The starting design is a 63-residue helical minibinder that lies against a loop-rich patch of its target, the LytR/CpsA/Psr regulator C-terminal domain-containing protein from Pseudonocardiales.

Target sequence: MAAPAPAPSGGGNGGSAARAGGGGTSVTQVPLRVYNNSTISGLATRAADDFRRAGWPIDEIGNYPHGIIPTTTVYYRPGTDEEAPAKALAERFGMRANPRFEGLQHATPGIIVIVTSDYGR

Starting binder: NKKLEKILEKTKKKFKKAKSKKAKEKVVKEFEKEIEIYAKTKKERLYLLQALIQFIQALDPDV

Here is the predicted structure of the unmutated complex.
């Protein structure tokens, strides 16, 4: 970030304050890919609908048959523009947020949500 | 071990025959109860659950 936009500039009391603490990108701009790691039909679709209503764009809905993820988790690439949105999504919906594990390292950029049977509980 | 294999294969057959979402859910709930009773380790329970997930998602990839 090269441009110094002083967030606490009191000259703009009319609402021009820099509300983008920590980066300037809206937490809902990074698209989500949502995958079902459960026996529950339609779980990823329902979760994606919930996230879309909360303002997160949905890039893909699908299945994840590779292993068992113990708890619904939002995966991001650490140190990228995915991290803050992923953590915001996880906090909003009571899910975990973790860096991508090795099995996800080859996926294209974006936030990956793997939903399990605990979603919405 | 052979008991667990039979439970998994029985569940797959029942799932294929189930025609409604509720019938399919019932088959999965019965499977979960059976593996809790007969699987001796957490590793066995997770393996069986993963195998069922793979089977179900191969039949209906849109979930």
């Amino acid at each position: 970030m090269a441009a110094p936009a002083p967030a606490p500039s009191g000259g703009g009391n009319g609402g021009s304050a820099a509300r983008a603490g920590g980066g300037g990108t809206s937490v809902t701009q990074v698209p989500l890919r949502v995958y079902n790691n459960s026996t529950i039909s339609g779980l990823a679709t329902r979760a994606a609908d919930d996230f879309r209503r909360a303002g997160w764009p949905i890039d893909e809905i699908g299945n994840y048959p590779h292993g068992i993820i113990p708890t619904t988790t939002v995966y991001y690439r650490p140190g990228t523009d995915e991290e803050a949105p992923a953590k915001a999504l996880a906090e909003r919906f009571g899910m975990r947020a973790n860096p991508r594990f090795e099995g996800l390292q080859h996926a294209t950029p974006g936030i990956i949500v793997i939903v399990t049977s605990d979603y919405g509980r | 071990n052979k008991k667990l294999e039979k439970i998994l294969e029985k569940t797959k057959k029942k799932f294929k025959k189930a025609k409604s979402k509720k019938a399919k859910e019932k088959v999965v709930k019965e499977f979960e109860k059976e593996i809790e009773i007969y699987a001796k380790t957490k590793k066995e329970r997770l393996y069986l659950l993963q195998a069922l997930i793979q089977f179900i998602q191969a039949l209906d990839p849109d979930v």

The binder's third helix supplies most of the contacts, running past the target's Ser38 and Thr39 and its loop from Asn63 to Ile68. Every structure and outcome here is computed, and none comes from an experiment. Each mutant is compared with the reference, the best design so far.

## Leu52 to Tyr

The binder's Leu52, in helix 3, rests against the target's Thr39. With Tyr here, is the mutant predicted to gain or lose affinity?

Result: It loses a great deal, and no reliable pose emerges. The aromatic ring is probably too large for the space beside Thr39.

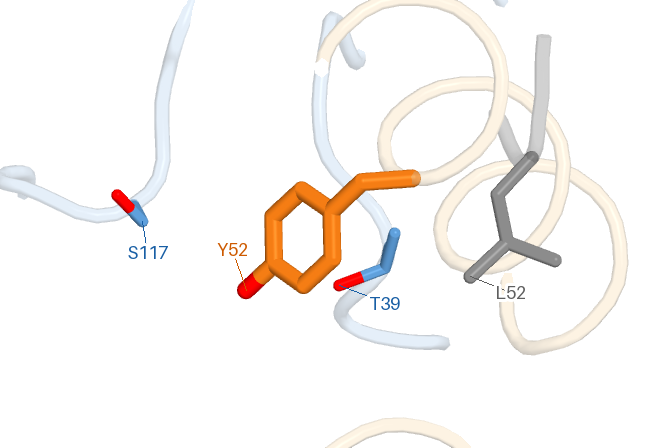
Leu52 to Tyr, laid onto the earlier pose near target Thr39 and Ser117, with the old side chain gray, the new one orange and target residues blue. Throughout, dashed lines are the polar contacts of just the one model drawn; the text follows the consensus of the predictions, so the two can differ.

## Ile56 to Glu

One turn along, the binder's Ile56 also touches target Thr39. Does Glu help or harm predicted binding?

Result: It harms it, leaving the binder's placement uncertain. A charged group is likely a poor substitute for hydrocarbon against the threonine.

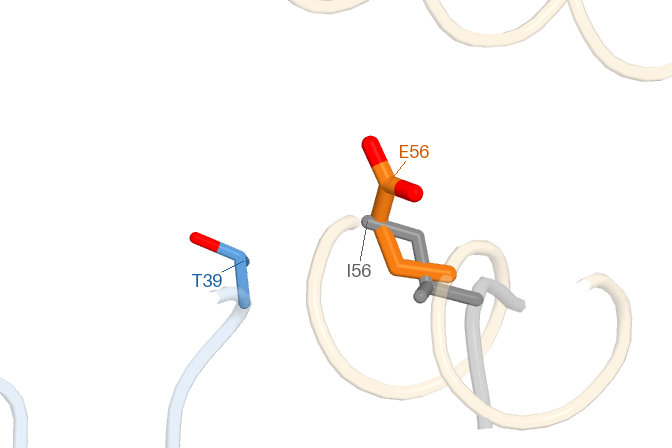
Ile56 to Glu beside target Thr39.

## Leu46 to Asp

Early in helix 3, the binder's Leu46 meets target Ile68. With Asp, is modelled binding tightened or loosened?

Result: Tightened, and this mutant becomes the reference. Asp46 still touches Ile68, and the binder's Ile53 now reaches Thr39. The helix may seat itself better, though the contacts do not explain why Asp would cause that.

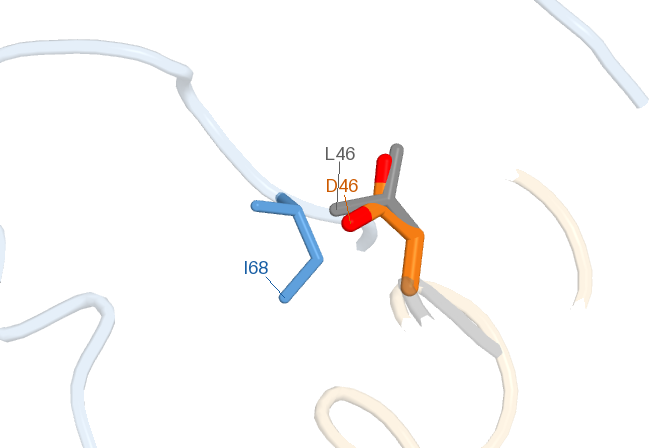
Leu46 to Asp near target Ile68, with the old binder laid onto the new pose.

## Leu49 to Phe

The binder's Leu49 also leans on target Ile68. Does Phe raise or lower expected affinity?

Result: It lowers it. Phe49 keeps that contact, but the binder's Ile53 loses Thr39, and its Gln57 loses a hydrogen bond that the reference makes to the target's Ser38 backbone. The ring may nudge the helix out of place.

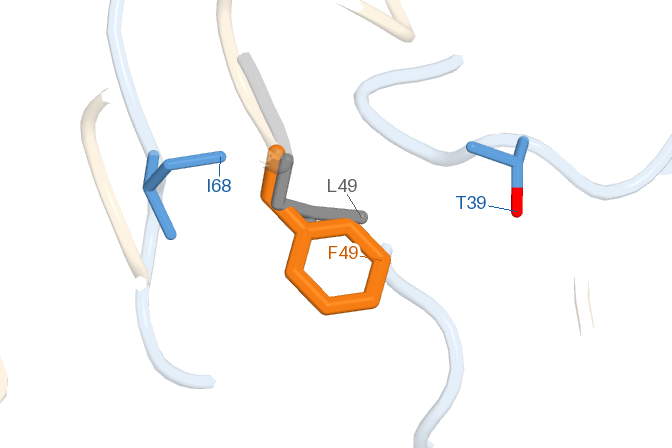
Leu49 to Phe, with target Thr39 and Ile68.

## Leu52 to Glu

The binder's Leu52 lies against target Thr39. Is Glu predicted to help or harm?

Result: It harms binding. Glu52 still meets Thr39, but the binder's Val28 and Ile53 no longer do. Together with the Tyr mutant, this suggests the position needs a nonpolar side chain of moderate size.

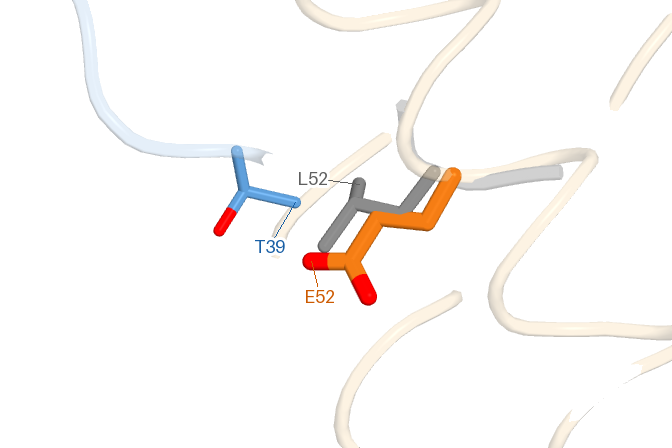
Leu52 to Glu beside target Thr39.

## Lys21 to Phe

The binder's Lys21, in helix 2, grazes target Ser41, and in the starting design it sits near the like-charged target Arg46. Does Phe tighten or loosen predicted binding?

Result: It loosens it. Phe21 finds no consistent partner, although the binder's Val63 picks up target Asn63. Any relief from charge repulsion may be outweighed by leaving a greasy ring with nothing to cover.

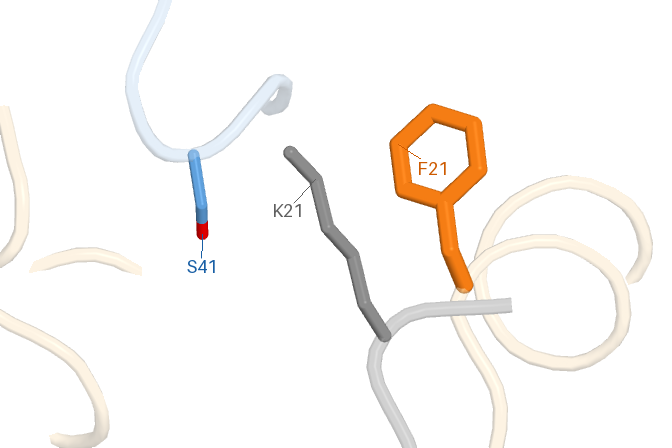
Lys21 to Phe, with target Ser41.

## Asp60 to Val

In the loop after helix 3, the binder's Asp60 only brushes target Ser41. With Val, is affinity predicted to rise or fall?

Result: It rises, and Val60 joins Asp46 in the reference. The touch on Ser41 stays faint, so the contacts offer no explanation. Shedding a charge at the interface's edge may contribute.

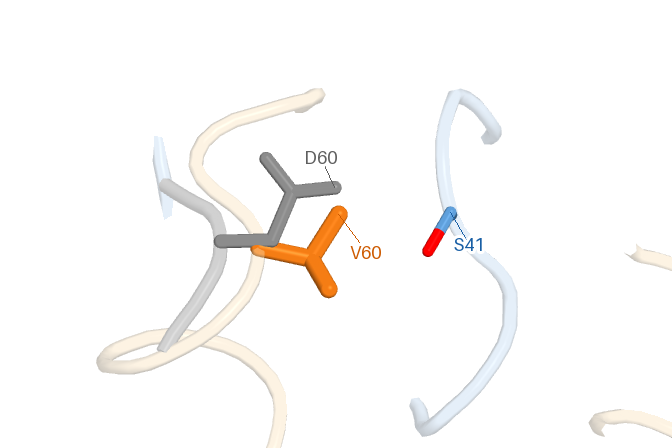
Asp60 to Val near target Ser41.

## Ile53 to His

The binder's Ile53 sits against target Ser38 in the middle of the interface. Does His help or harm modelled binding?

Result: It harms it badly, and the complex has no dependable arrangement. A flat, polar ring probably cannot fit where the branched isoleucine does.

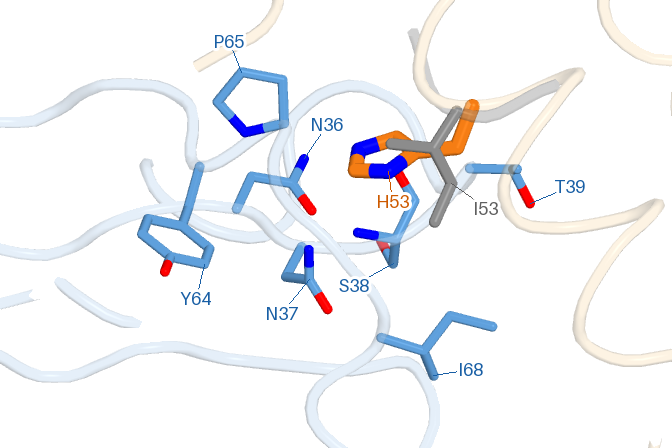
Ile53 to His among target Asn36 to Thr39, Tyr64, Pro65 and Ile68.

## Gln54 to Phe

The binder's Gln54 touches target Pro65 and hydrogen-bonds to its backbone. With Phe, should binding be tighter or looser?

Result: Looser, by prediction. Phe54 touches the proline but cannot make the hydrogen bond. The binder's Gln50 bonds to that backbone instead, apparently without making up the loss.

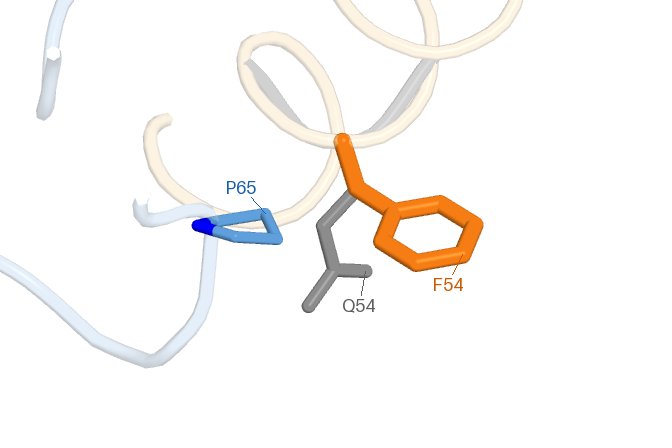
Gln54 to Phe beside target Pro65.

## Gln57 to Glu

The binder's Gln57 hydrogen-bonds to the target's Asn36 and Ser38 backbones, and both touches and bonds to target Asn63. Does Glu gain or lose computed affinity?

Result: It loses heavily, with no trustworthy pose. Glu has nearly the same shape but lacks the amide's hydrogen-bond donor, and probably brings a negative charge up against backbone oxygens.

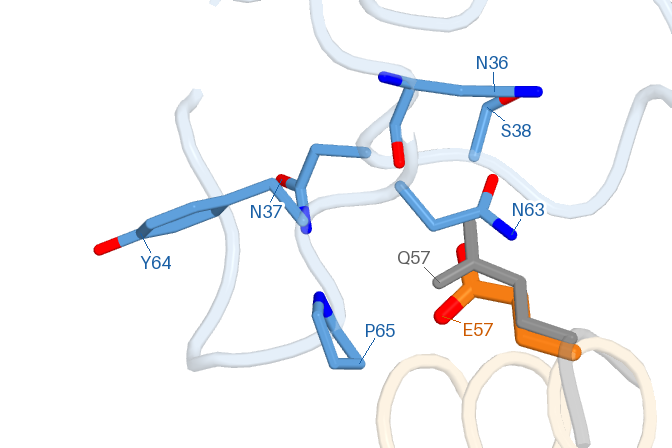
Gln57 to Glu, laid onto the earlier pose among target Asn36 to Ser38 and Asn63 to Pro65.

## Leu49 to Phe, alongside Val60

The binder's Leu49 still contacts target Ile68, and the reference now carries Val60. Does Phe help or harm predicted binding in this setting?

Result: It harms it greatly. Phe49 hardly reaches Ile68, although the binder's Asp62 gains a hydrogen bond to target Ser41. Both attempts suggest that the ring fits this spot less well than leucine.

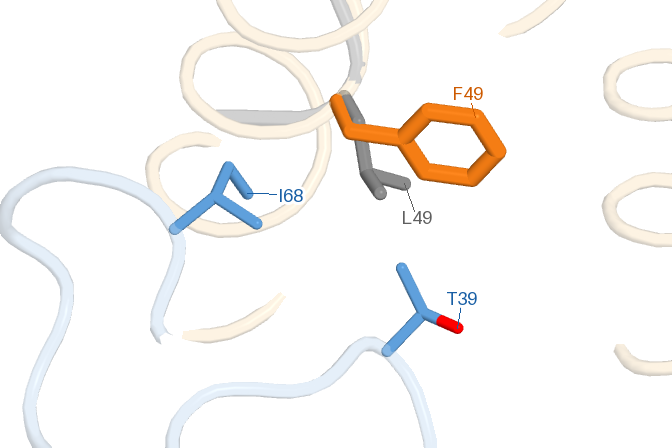
Leu49 to Phe in the Val60 design, with target Thr39 and Ile68.

## Ile53 to Leu

The binder's Ile53 contacts target Ser38, and Leu is its isomer. Does the swap tighten or loosen modelled binding?

Result: It loosens it sharply, and no convincing pose is found. Since His also fares badly, the site seems to need isoleucine's particular shape, branched close to the backbone.

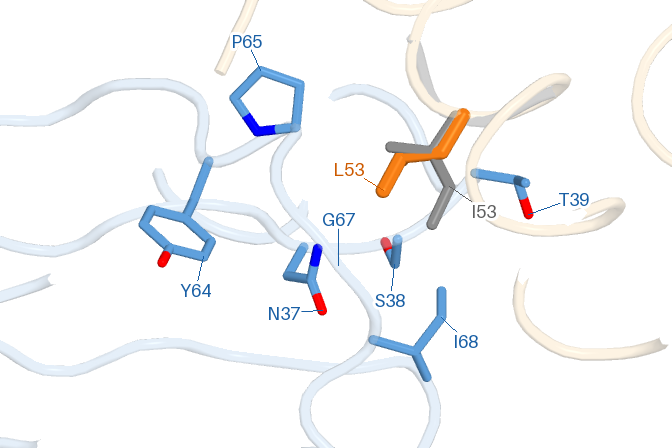
Ile53 to Leu, laid onto the earlier pose among target Asn37 to Thr39, Tyr64, Pro65, Gly67 and Ile68.

## Ile56 to Leu

The binder's Ile56 rests against target Thr39. With Leu, is the mutant expected to gain or lose affinity?

Result: It loses affinity. Leu56 keeps Thr39 and the binder's Asp62 bonds to Ser41, but Leu52 loses Thr39 and Gln57 loses its bond to the Ser38 backbone. With Glu also unfavorable, shape seems to matter here as well as nonpolar character.

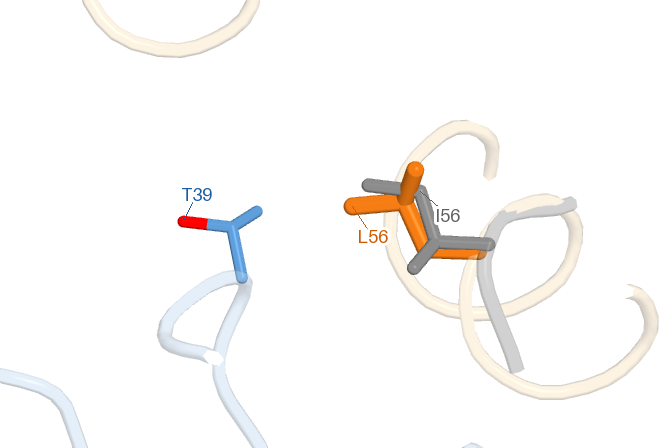
Ile56 to Leu beside target Thr39, with the old binder laid onto the new pose.

## Asp46 to Leu

The binder's Asp46 touches target Ile68. Does restoring the original Leu help or harm predicted binding?

Result: It harms it. Leu46 touches Ile68 too, so the contacts do not account for the difference. The preference for Asp holds with Val60 present, perhaps because this position is partly exposed to water.

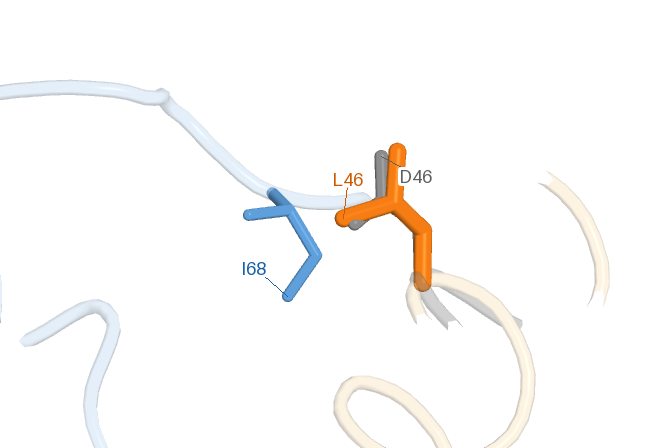
Asp46 to Leu near target Ile68.

## Val60 to Phe

The binder's Val60 makes only glancing contact with target Ser41. With Phe, is computed binding tightened or loosened?

Result: Loosened. Phe60 stays just as marginal, while new hydrogen bonds join the binder's Gln50 to the target's Gly67 backbone, the Pro61 backbone to target Asn63, and the Val63 backbone to that of target Gly42. These do not explain the decline, but the loop may prefer a small nonpolar residue.

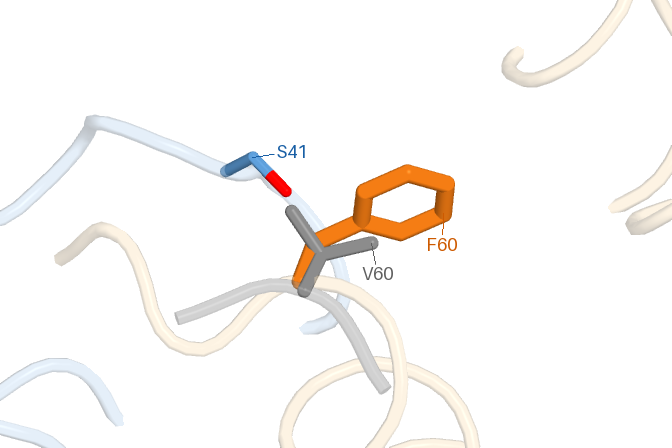
Val60 to Phe near target Ser41.

## Gln50 to Leu

The binder's Gln50, in helix 3, lies across target Gly67 and Ile68. Does Leu gain or lose predicted affinity?

Result: It gains, and this mutant becomes the reference. Leu50 keeps both contacts and the binder's Asp62 settles against Ser41, though Gln57 gives up its bond to the Ser38 backbone. Leucine probably matches this largely nonpolar surface better than an amide does.

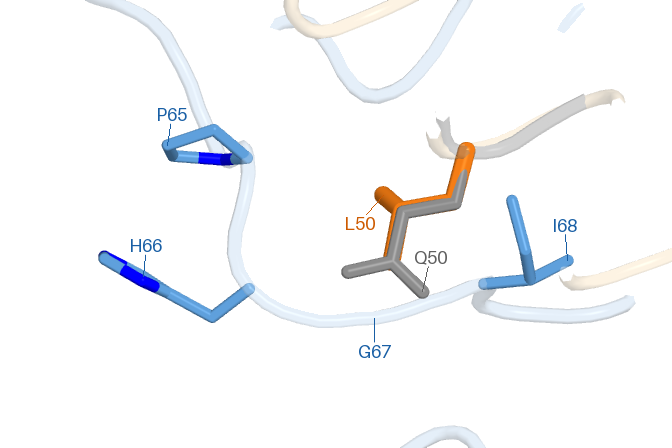
Gln50 to Leu beside target Pro65 to Ile68, with the old binder laid onto the new pose.

## The final design

The best design carries Leu46 to Asp, Gln50 to Leu and Asp60 to Val. It is predicted to bind far better than the start, with a confidently modelled interface.

Final binder: NKKLEKILEKTKKKFKKAKSKKAKEKVVKEFEKEIEIYAKTKKERDYLLLALIQFIQALVPDV

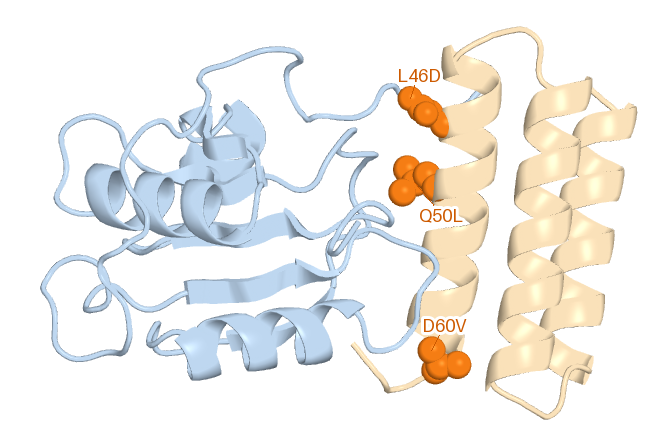
The whole final complex, with the target pale blue, the binder pale orange and the mutated side chains as orange spheres.

## What the target wants

The predictions favor a helix that fits nonpolar side chains closely around two spots. At the target's Ser38 and Thr39, they favor the binder's Leu52, Ile53 and Ile56, with Val28 alongside. At the target's Gly67 and Ile68, they favor Leu49 and Leu50, flanked by Asp46.

Binder positions 54 and 57 appear to need glutamine's amide: Gln54 bonds to the target's Pro65 backbone, and Gln57 to its Asn36 backbone and Asn63. In the binder's tail, Val is preferred at 60. Val63, never mutated, touches target Ile61 and Gly62 and makes backbone hydrogen bonds to Asn36 and Ala44.

The predictions argue against the aromatic replacements tried at binder positions 21, 49, 52, 53, 54 and 60, against Glu at 52, 56 and 57, and against even the mild change from Ile to Leu at 53 and 56.